How does a binder hold a surface that mixes greasy side chains, charged side chains and exposed strand backbone, each wanting a different partner? That is the problem posed by the RodZ-like C-terminal domain of a bacterial cytoskeleton protein. The binder is a nanobody, which meets its target through three loops, CDR1, CDR2 and CDR3. All structures and binding effects below are computed; none is measured.

Target sequence: MATPSPSEAVKRPQIPAKYVLTVSAQEDSWIKVSIDQGTPSEHTLKAGGQIRLEGQNGFNLLIGNAGGIRLNLDGKPVQVPGKRGEVVNLHLP

Starting nanobody: QVQLVESGGGSVQAGGSLRLSCAASGKTSSLKVVGWFRQAPGKEREGVAALFIDFDIAYYADSVKGRFTVSLDNAKNTVYLQMNSLKPEDTALYYCAATDRLERWTLSESSYDYWGQGTQVTVSA

The predicted pose of the binder on its target:
Amino acid sequence: MATPSPSEAVKRPQIPAKYVLTVSAQEDSWIKVSIDQGTPSEHTLKAGGQIRLEGQNGFNLLIGNAGGIRLNLDGKPVQVPGKRGEVVNLHLP
Amino acid sequence: QVQLVESGGGSVQAGGSLRLSCAASGKTSSLKVVGWFRQAPGKEREGVAALFIDFDIAYYADSVKGRFTVSLDNAKNTVYLQMNSLKPEDTALYYCAATDRLERWTLSESSYDYWGQGTQVTVSA
Repeated sequence: MATPSPSEAVKRPQIPAKYVLTVSAQEDSWIKVSIDQGTPSEHTLKAGGQIRLEGQNGFNLLIGNAGGIRLNLDGKPVQVPGKRGEVVNLHLP
Repeated sequence: QVQLVESGGGSVQAGGSLRLSCAASGKTSSLKVVGWFRQAPGKEREGVAALFIDFDIAYYADSVKGRFTVSLDNAKNTVYLQMNSLKPEDTALYYCAATDRLERWTLSESSYDYWGQGTQVTVSA
């Protein structure tokens, strides 16, 4: 009479992010980023602003005001080449 | 290795529109940025617009924002500059430019390796 509980369909575990990229703006800037070779997304940042991006394989960034952006990948600072007002392309890791 | 040929220039009254074309040939698959410059009489050549191909994002000089639109037809290897609400101040020789380098870029001539010969746009009051 007691039926075994049907096993609940096990949800596929969420794959944890392998990389966490924090983008911090010291000056107004924009980025366009492709995460894991996906469709690029645009993010506008005001001075003092910050965004957090998560990926499995990496990031391809276009940075609109290179001197105004700081990058941190998994807790470690990443050097952003270029000067204030320059547009740079950067592949991470 | 890349050749650029502009077309579509002409004369128009203020408030009018023109669409410029830039046909690219040669090793076009490696291009990263295509753009437009203009040179008015007695002035230095200035950047007008750029399209970052892999990111599909456009950058415009302040003087043309909201009036000009750059686009790309990959099937035809052709870049367009749609110019609306034209003013006499837009009168210039317009150049198409392109580069396969995107490591450090500014809206300046030094960012580009390939150039067309220009097409004249004349806007009368």

Residues are numbered sequentially along each chain. On the target, W30, V33, L62 and V87 offer hydrophobic surface, P40 and P81 sit in loops, K32 and E86 bring opposite charges, and N60, N89 and H91 are polar. In the starting model, CDR2 covers the region around K32 and L62, while CDR3 runs along E86, V87 and N89. The starting nanobody is the first running best.

### Mutant 1: F55K, I57L, E103S

F55, in CDR2, packs on target K32, N60, L61, L62 and N89, and its backbone hydrogen-bonds to K32. I57, also in CDR2, packs on target W30, K32 and E42. E103, in CDR3, only grazes target V87, V88 and N89. What happens when these become lysine, leucine and serine?

Result. A large predicted loss; the running best stays. The model finds no placement reliable enough to read new contacts from. One plausible factor is that F55K swaps an aromatic ring for a positive charge near the target's own K32, though the three mutations are not separated.

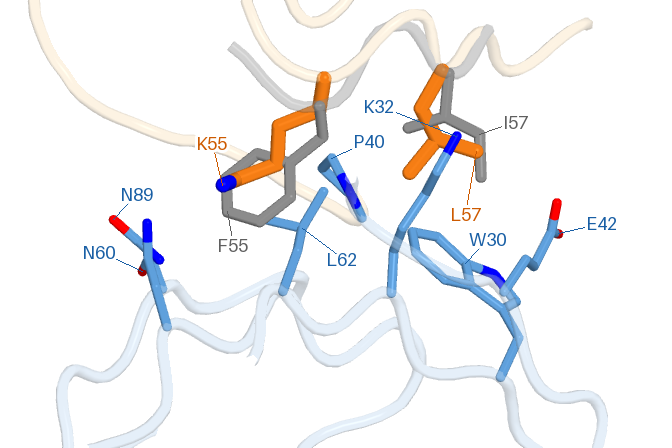
Close-up of F55K and I57L laid onto the earlier design's pose, with old side chains gray, new ones orange and target residues such as W30, K32 and L62 blue. Only one of the repeated predictions is pictured each time, with dashes for its possible hydrogen bonds; the text goes by what most predictions agree on, which may be fewer bonds.

### Mutant 2: F52Y, F55I, E103Y

The starting nanobody is still the background. F52, in CDR2, packs on target L62 and V87; F55 and E103 have the contacts just described. How does the complex respond to tyrosine at 52, isoleucine at 55 and tyrosine at 103?

Result. The mutant scores far below the running best, which is kept. Again the predicted pose is too uncertain to interpret. F55I keeps a hydrophobic side chain but gives up the aromatic ring, which may matter over so broad a contact; the other two mutations could equally contribute.

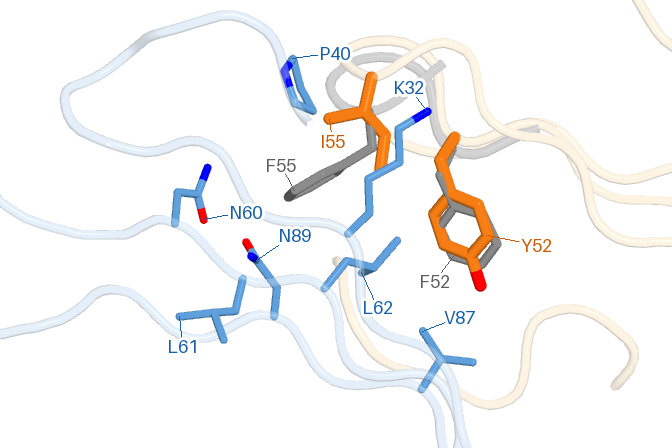
Close-up of F55I and F52Y laid onto the earlier design's pose, near target K32, L62, V87 and N89.

### Mutant 3: D54L, R104G

D54, in CDR2, makes slight contact with target P40. R104, in CDR3, packs on target G82 and forms a salt bridge with E86, but also lies close to the like-charged K83. What is the net effect of leucine at 54 and glycine at 104?

Result. This pair is predicted to destabilize the complex, and the starting nanobody remains the running best. No trustworthy new contacts can be listed. Loss of the salt bridge to target E86 is a possible cause, but the pair does not show which mutation is responsible.

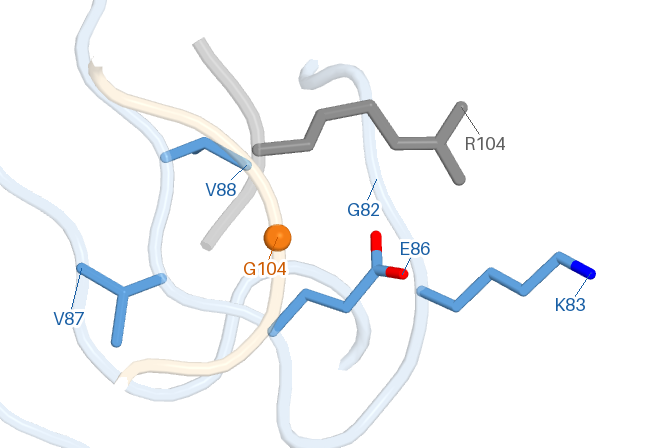
Close-up of R104G laid onto the earlier design's pose, near target G82, K83, E86, V87 and V88.

### Mutant 4: K32E, D54L, T99V

Binder K32, in CDR1, has no steady contact with the target, and neither does T99 in CDR3. D54 still just brushes target P40. What do glutamate, leucine and valine do here, taken together?

Result. The triple mutant is predicted to stabilize the complex and becomes the running best, so all three mutations carry forward. E32 now hydrogen-bonds to target N60 and H91, and L54 packs on P40. V99 still touches nothing steadily. Elsewhere, R101 gains a hydrogen bond to H91, F52 trades V87 for N89, and F55 picks up V33 while losing L61 and its backbone bond to K32. A polar partner for N60 and H91 and a greasy one for P40 both look chemically sensible, but the credit cannot be divided.

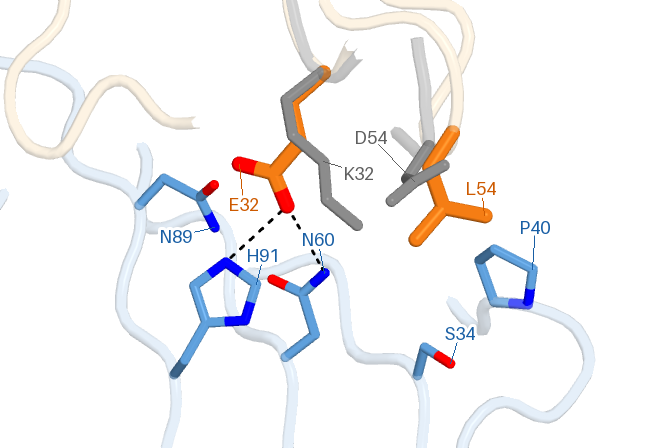
Close-up of K32E and D54L, with the old binder laid onto the new pose, near target P40, N60 and H91.

### Mutant 5: F52V, F55S

In the new running best, F52 packs on target L62 and N89, and F55 on target K32, V33, P40, N60 and L62. Can valine and serine take over from these two phenylalanines?

Result. They are predicted to be very damaging together, and the running best is unchanged. The pose is no longer dependable. Both replacements are smaller and neither is aromatic, so lost hydrophobic coverage is a reasonable inference.

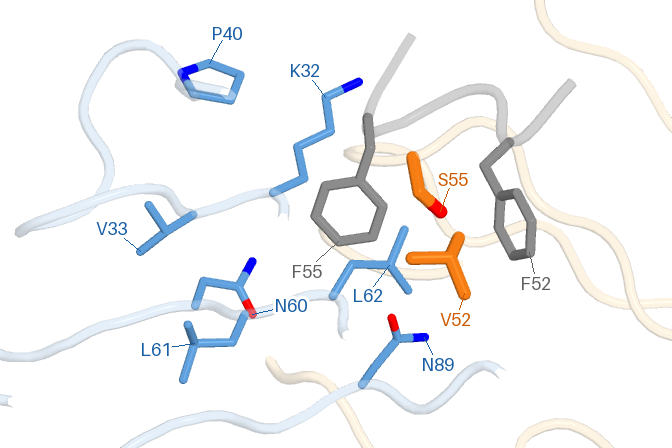
Close-up of F55S and F52V near target K32, V33, P40, L62 and N89.

### Mutant 6: R101D, L102N

R101, in CDR3, packs on target H91 and hydrogen-bonds to it. Its neighbour L102 makes only light contact with target N89. What follows from aspartate at 101 and asparagine at 102?

Result. The double mutant is expected to hurt badly, and it is set aside. There is no settled interface to inspect. R101D reverses the charge and shortens the side chain beside H91, which may be part of the reason; L102N is not tested separately.

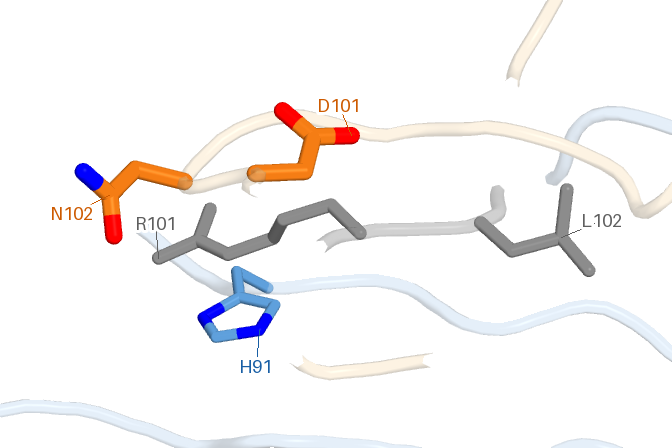
Close-up of R101D and L102N near target H91.

### Mutant 7: Y59W, L102G, W105R

Y59, in CDR2, has no steady target contact. L102 lightly touches target N89. W105, in CDR3, packs on target V87 and pairs with it backbone to backbone. How does the interface adjust to tryptophan, glycine and arginine at these positions?

Result. A predicted loss, so the running best stands. The whole pose shifts: R105 pairs through its backbone with target N89 instead of V87, G102 grazes H91, and W59 still has no steady contact. F52 regains V87 and T106 reaches P81, but E103 loses its backbone pairing with N89. Exchanging a large aromatic side chain for a charged one at 105 may weaken the hold on V87, though three mutations are mixed here.

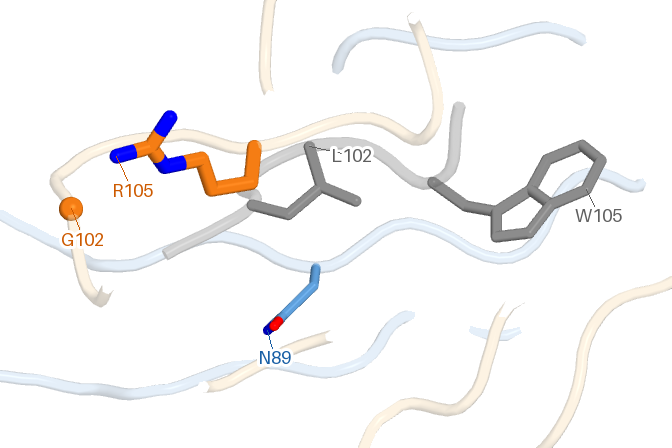
Close-up of W105R and L102G, with the old binder laid onto the new pose, near target N89.

### Mutant 8: R104G

In the running best, R104 packs on target G82, and the salt bridge to E86 seen in the starting model is absent. What does glycine alone do at this position?

Result. It is predicted to be advantageous, and R104G joins the running best. G104 pairs backbone to backbone with target N89. L102 now packs on N89 and bonds through its backbone to H91, while the E103 side chain hydrogen-bonds to the backbone of H91. There are costs: E32 loses N60, I57 loses W30 and R101 loses its hydrogen bond to H91. Glycine's lack of a side chain may let the loop sit closer to the strand.

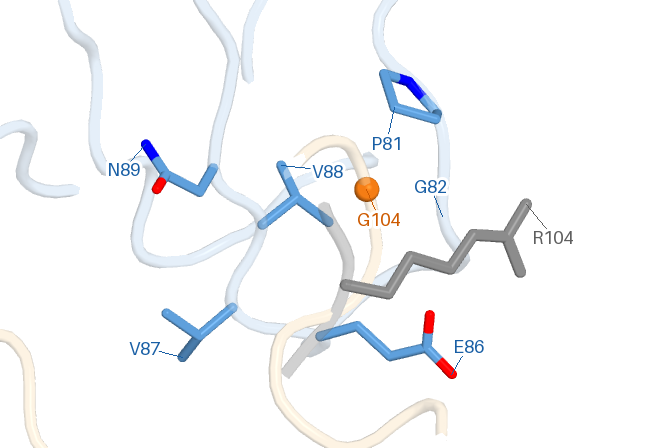
Close-up of R104G near target G82, E86, V87, V88 and N89.

### Mutant 9: E32I

E32, in CDR1, hydrogen-bonds to target H91. Does isoleucine serve in its place?

Result. This single mutation is predicted to be highly damaging, so E32 is retained. The model no longer gives a confident arrangement. Isoleucine's side chain cannot hydrogen-bond, which offers a simple explanation beside a polar residue such as H91.

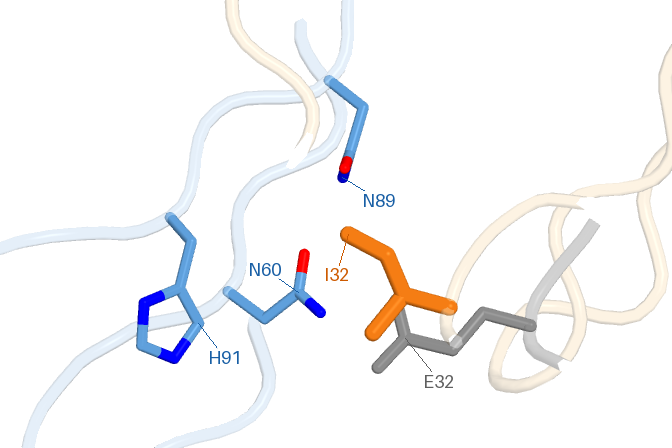
Close-up of E32I near target N60, N89 and H91.

### Mutant 10: R101T

R101 packs on target H91. What changes if only this residue becomes threonine?

Result. The mutant scores below the running best, and R101 stays. Yet T101 still packs on H91, E32 regains a hydrogen bond to target N60, and E103 adds packing on L90. These contacts do not explain the loss; threonine's smaller size and missing charge may be relevant.

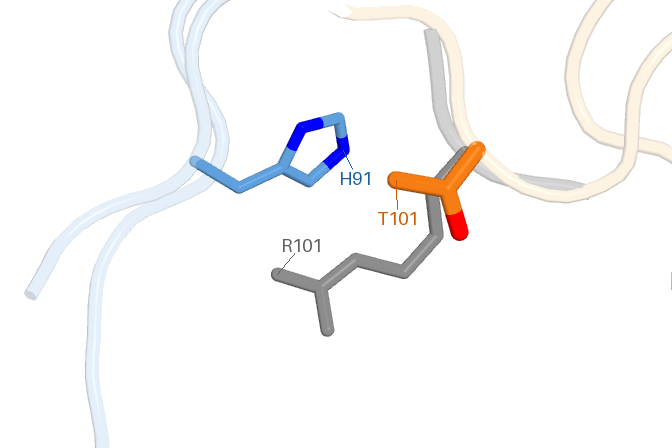
Close-up of R101T near target H91.

### Mutant 11: F52Y, R101H, G104S

F52 packs on target L62 and N89, R101 packs on H91, and G104 pairs through its backbone with N89. How do tyrosine, histidine and serine compare as a set?

Result. A large predicted loss leaves the running best in place. Y52 keeps both of its contacts, and H101 packs on and hydrogen-bonds to target H91. S104, however, has no steady contact, L102 loses its backbone bond to H91, and T106 no longer packs on V87 or V88. The lost backbone bonding near 104 is the likeliest clue, without isolating G104S as the cause.

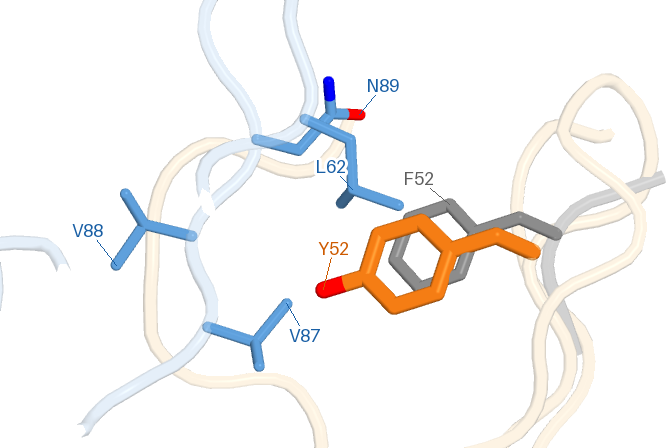
Close-up of F52Y near target L62, V87, V88 and N89.

### Mutant 12: F52W, G104D

The same two contacts are in play: F52 against target L62 and N89, and the backbone of G104 against N89. What if 52 becomes tryptophan and 104 aspartate?

Result. This pair is predicted to destabilize the complex strongly and is not kept. The modelled pose is unreliable. Extra bulk at 52, or a charged side chain where there was none at 104, could be hard to accommodate.

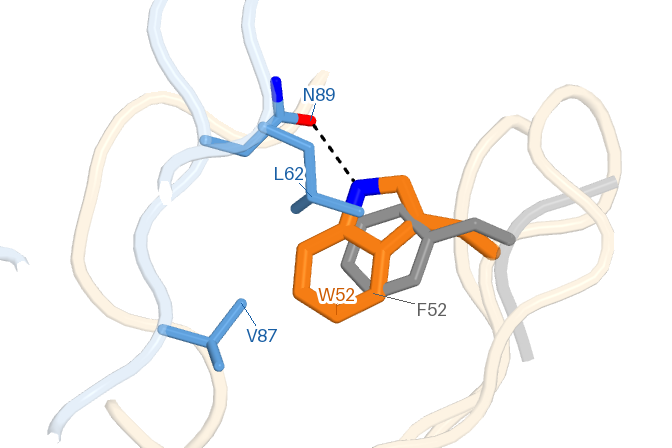
Close-up of F52W near target L62, V87 and N89.

### Mutant 13: E103W, G104Y

E103 packs on target H91 and hydrogen-bonds to both its side chain and its backbone. G104 pairs with target N89. How do two neighbouring large aromatics fare in this stretch of CDR3?

Result. Far below the running best, by prediction, so E103 and G104 remain. No firm contacts emerge. Tryptophan lacks glutamate's charge, and tyrosine adds bulk at a glycine; either may contribute.

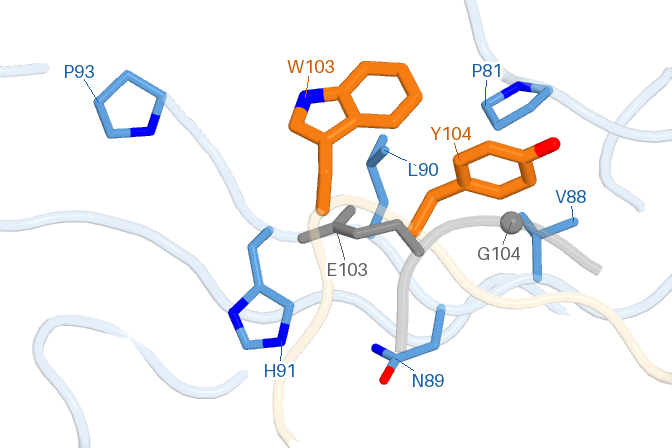
Close-up of E103W and G104Y near target V88, N89, L90 and H91.

### Mutant 14: I57F, S111N

I57 packs on target K32. S111, in CDR3, has no steady target contact. What do phenylalanine at 57 and asparagine at 111 bring?

Result. A predicted gain: both mutations enter the running best. F57 packs on target W30, K32 and L62, while N111 still makes no steady contact. A larger, aromatic side chain suits this partly hydrophobic patch, so I57F is the more natural source of the gain, though the two are not tested apart.

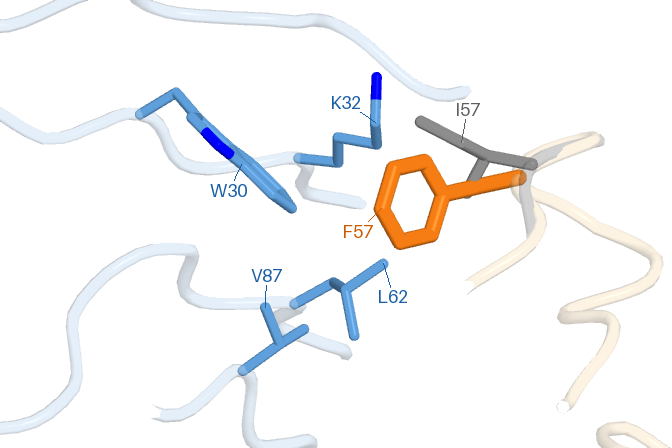
Close-up of I57F near target W30, K32, L62 and V87.

### Mutant 15: F57L, R101A, L102K

F57 covers target W30, K32 and L62; R101 packs on H91; L102 packs on N89. What if they become leucine, alanine and lysine?

Result. The combination is expected to hurt severely, and the running best holds. L57 keeps only W30, A101 has no steady contact, and K102 barely reaches H91. E103 also loses both hydrogen bonds to H91, although E32 regains N60. Smaller side chains at 57 and 101 fit this shrinking of contact, but the shares are unknown.

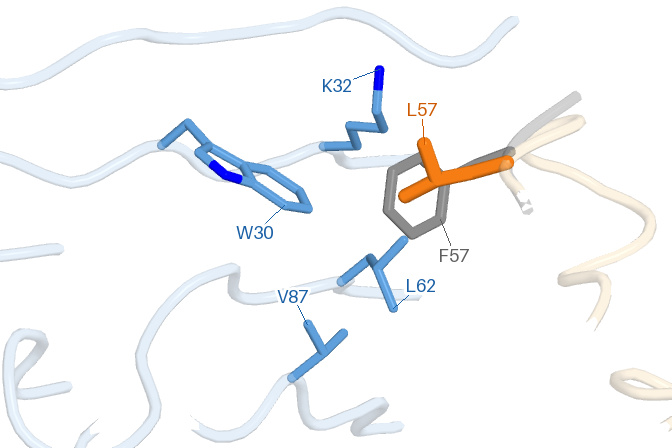
Close-up of F57L near target W30, K32, L62 and V87.

### Mutant 16: S110G

S110, in CDR3, has no steady contact with the target. Does removing its side chain matter?

Result. The mutation is predicted to be tolerated, with essentially no change, and the running best keeps S110. G110 has no steady contact either, which agrees with the neutral outcome.

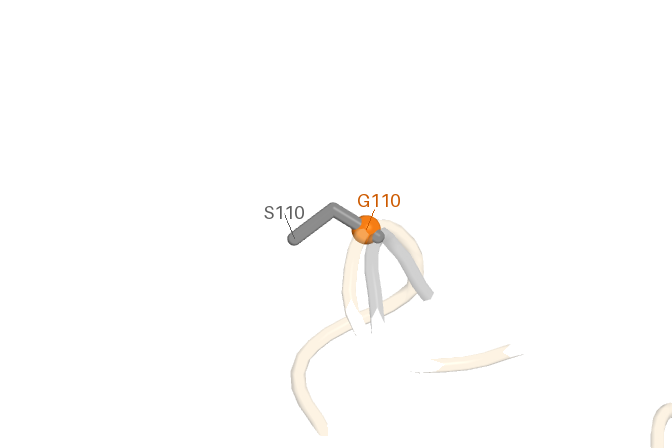
Close-up of S110G, with no target residue close enough to be drawn.

### What this target wants

The overall best is the nanobody carrying K32E, D54L, I57F, T99V, R104G and S111N, predicted to be far better than the start.

Final nanobody: QVQLVESGGGSVQAGGSLRLSCAASGKTSSLEVVGWFRQAPGKEREGVAALFILFDFAYYADSVKGRFTVSLDNAKNTVYLQMNSLKPEDTALYYCAAVDRLEGWTLSESNYDYWGQGTQVTVSA

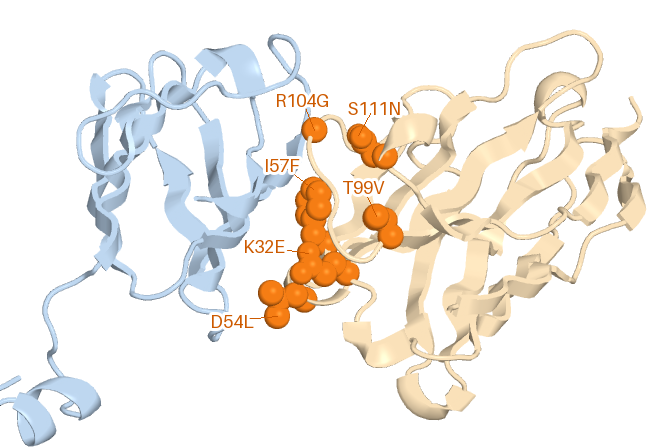
The whole final complex, target pale blue and binder pale orange, with the side chains that differ from the start as orange spheres.

The predictions favor an aromatic CDR2 core. F52, F55 and F57 cover target L62, K32, W30 and their neighbours. Every replacement tried at 52 or 55 loses, including tyrosine and tryptophan at 52, but always in company, so these positions look demanding rather than proven. At 57, phenylalanine appears in a gain and leucine only in losses. Leucine at 54 suits target P40 in the final model, though its own effect is never isolated.

Around target H91, polar side chains are favored. E32 has the clearest support, since E32I alone is strongly damaging. R101 also matters on its own, as R101T shows. E103 hydrogen-bonds to H91, and serine, tyrosine and tryptophan there all occur in losing combinations.

Along target V87 and N89, the backbone carries much of the contact. Glycine at 104 helps by itself once the pose has changed, yet it accompanies a loss in the starting background, so context counts. Serine, aspartate and tyrosine at 104 appear only in losses. L102 and W105 are also best left alone on this evidence, though neither is tested singly.

What to avoid, then, is shrinking or charging the CDR2 aromatics, removing the polar group at 32, and adding a side chain at 104. Position 110, away from the target, appears free to vary.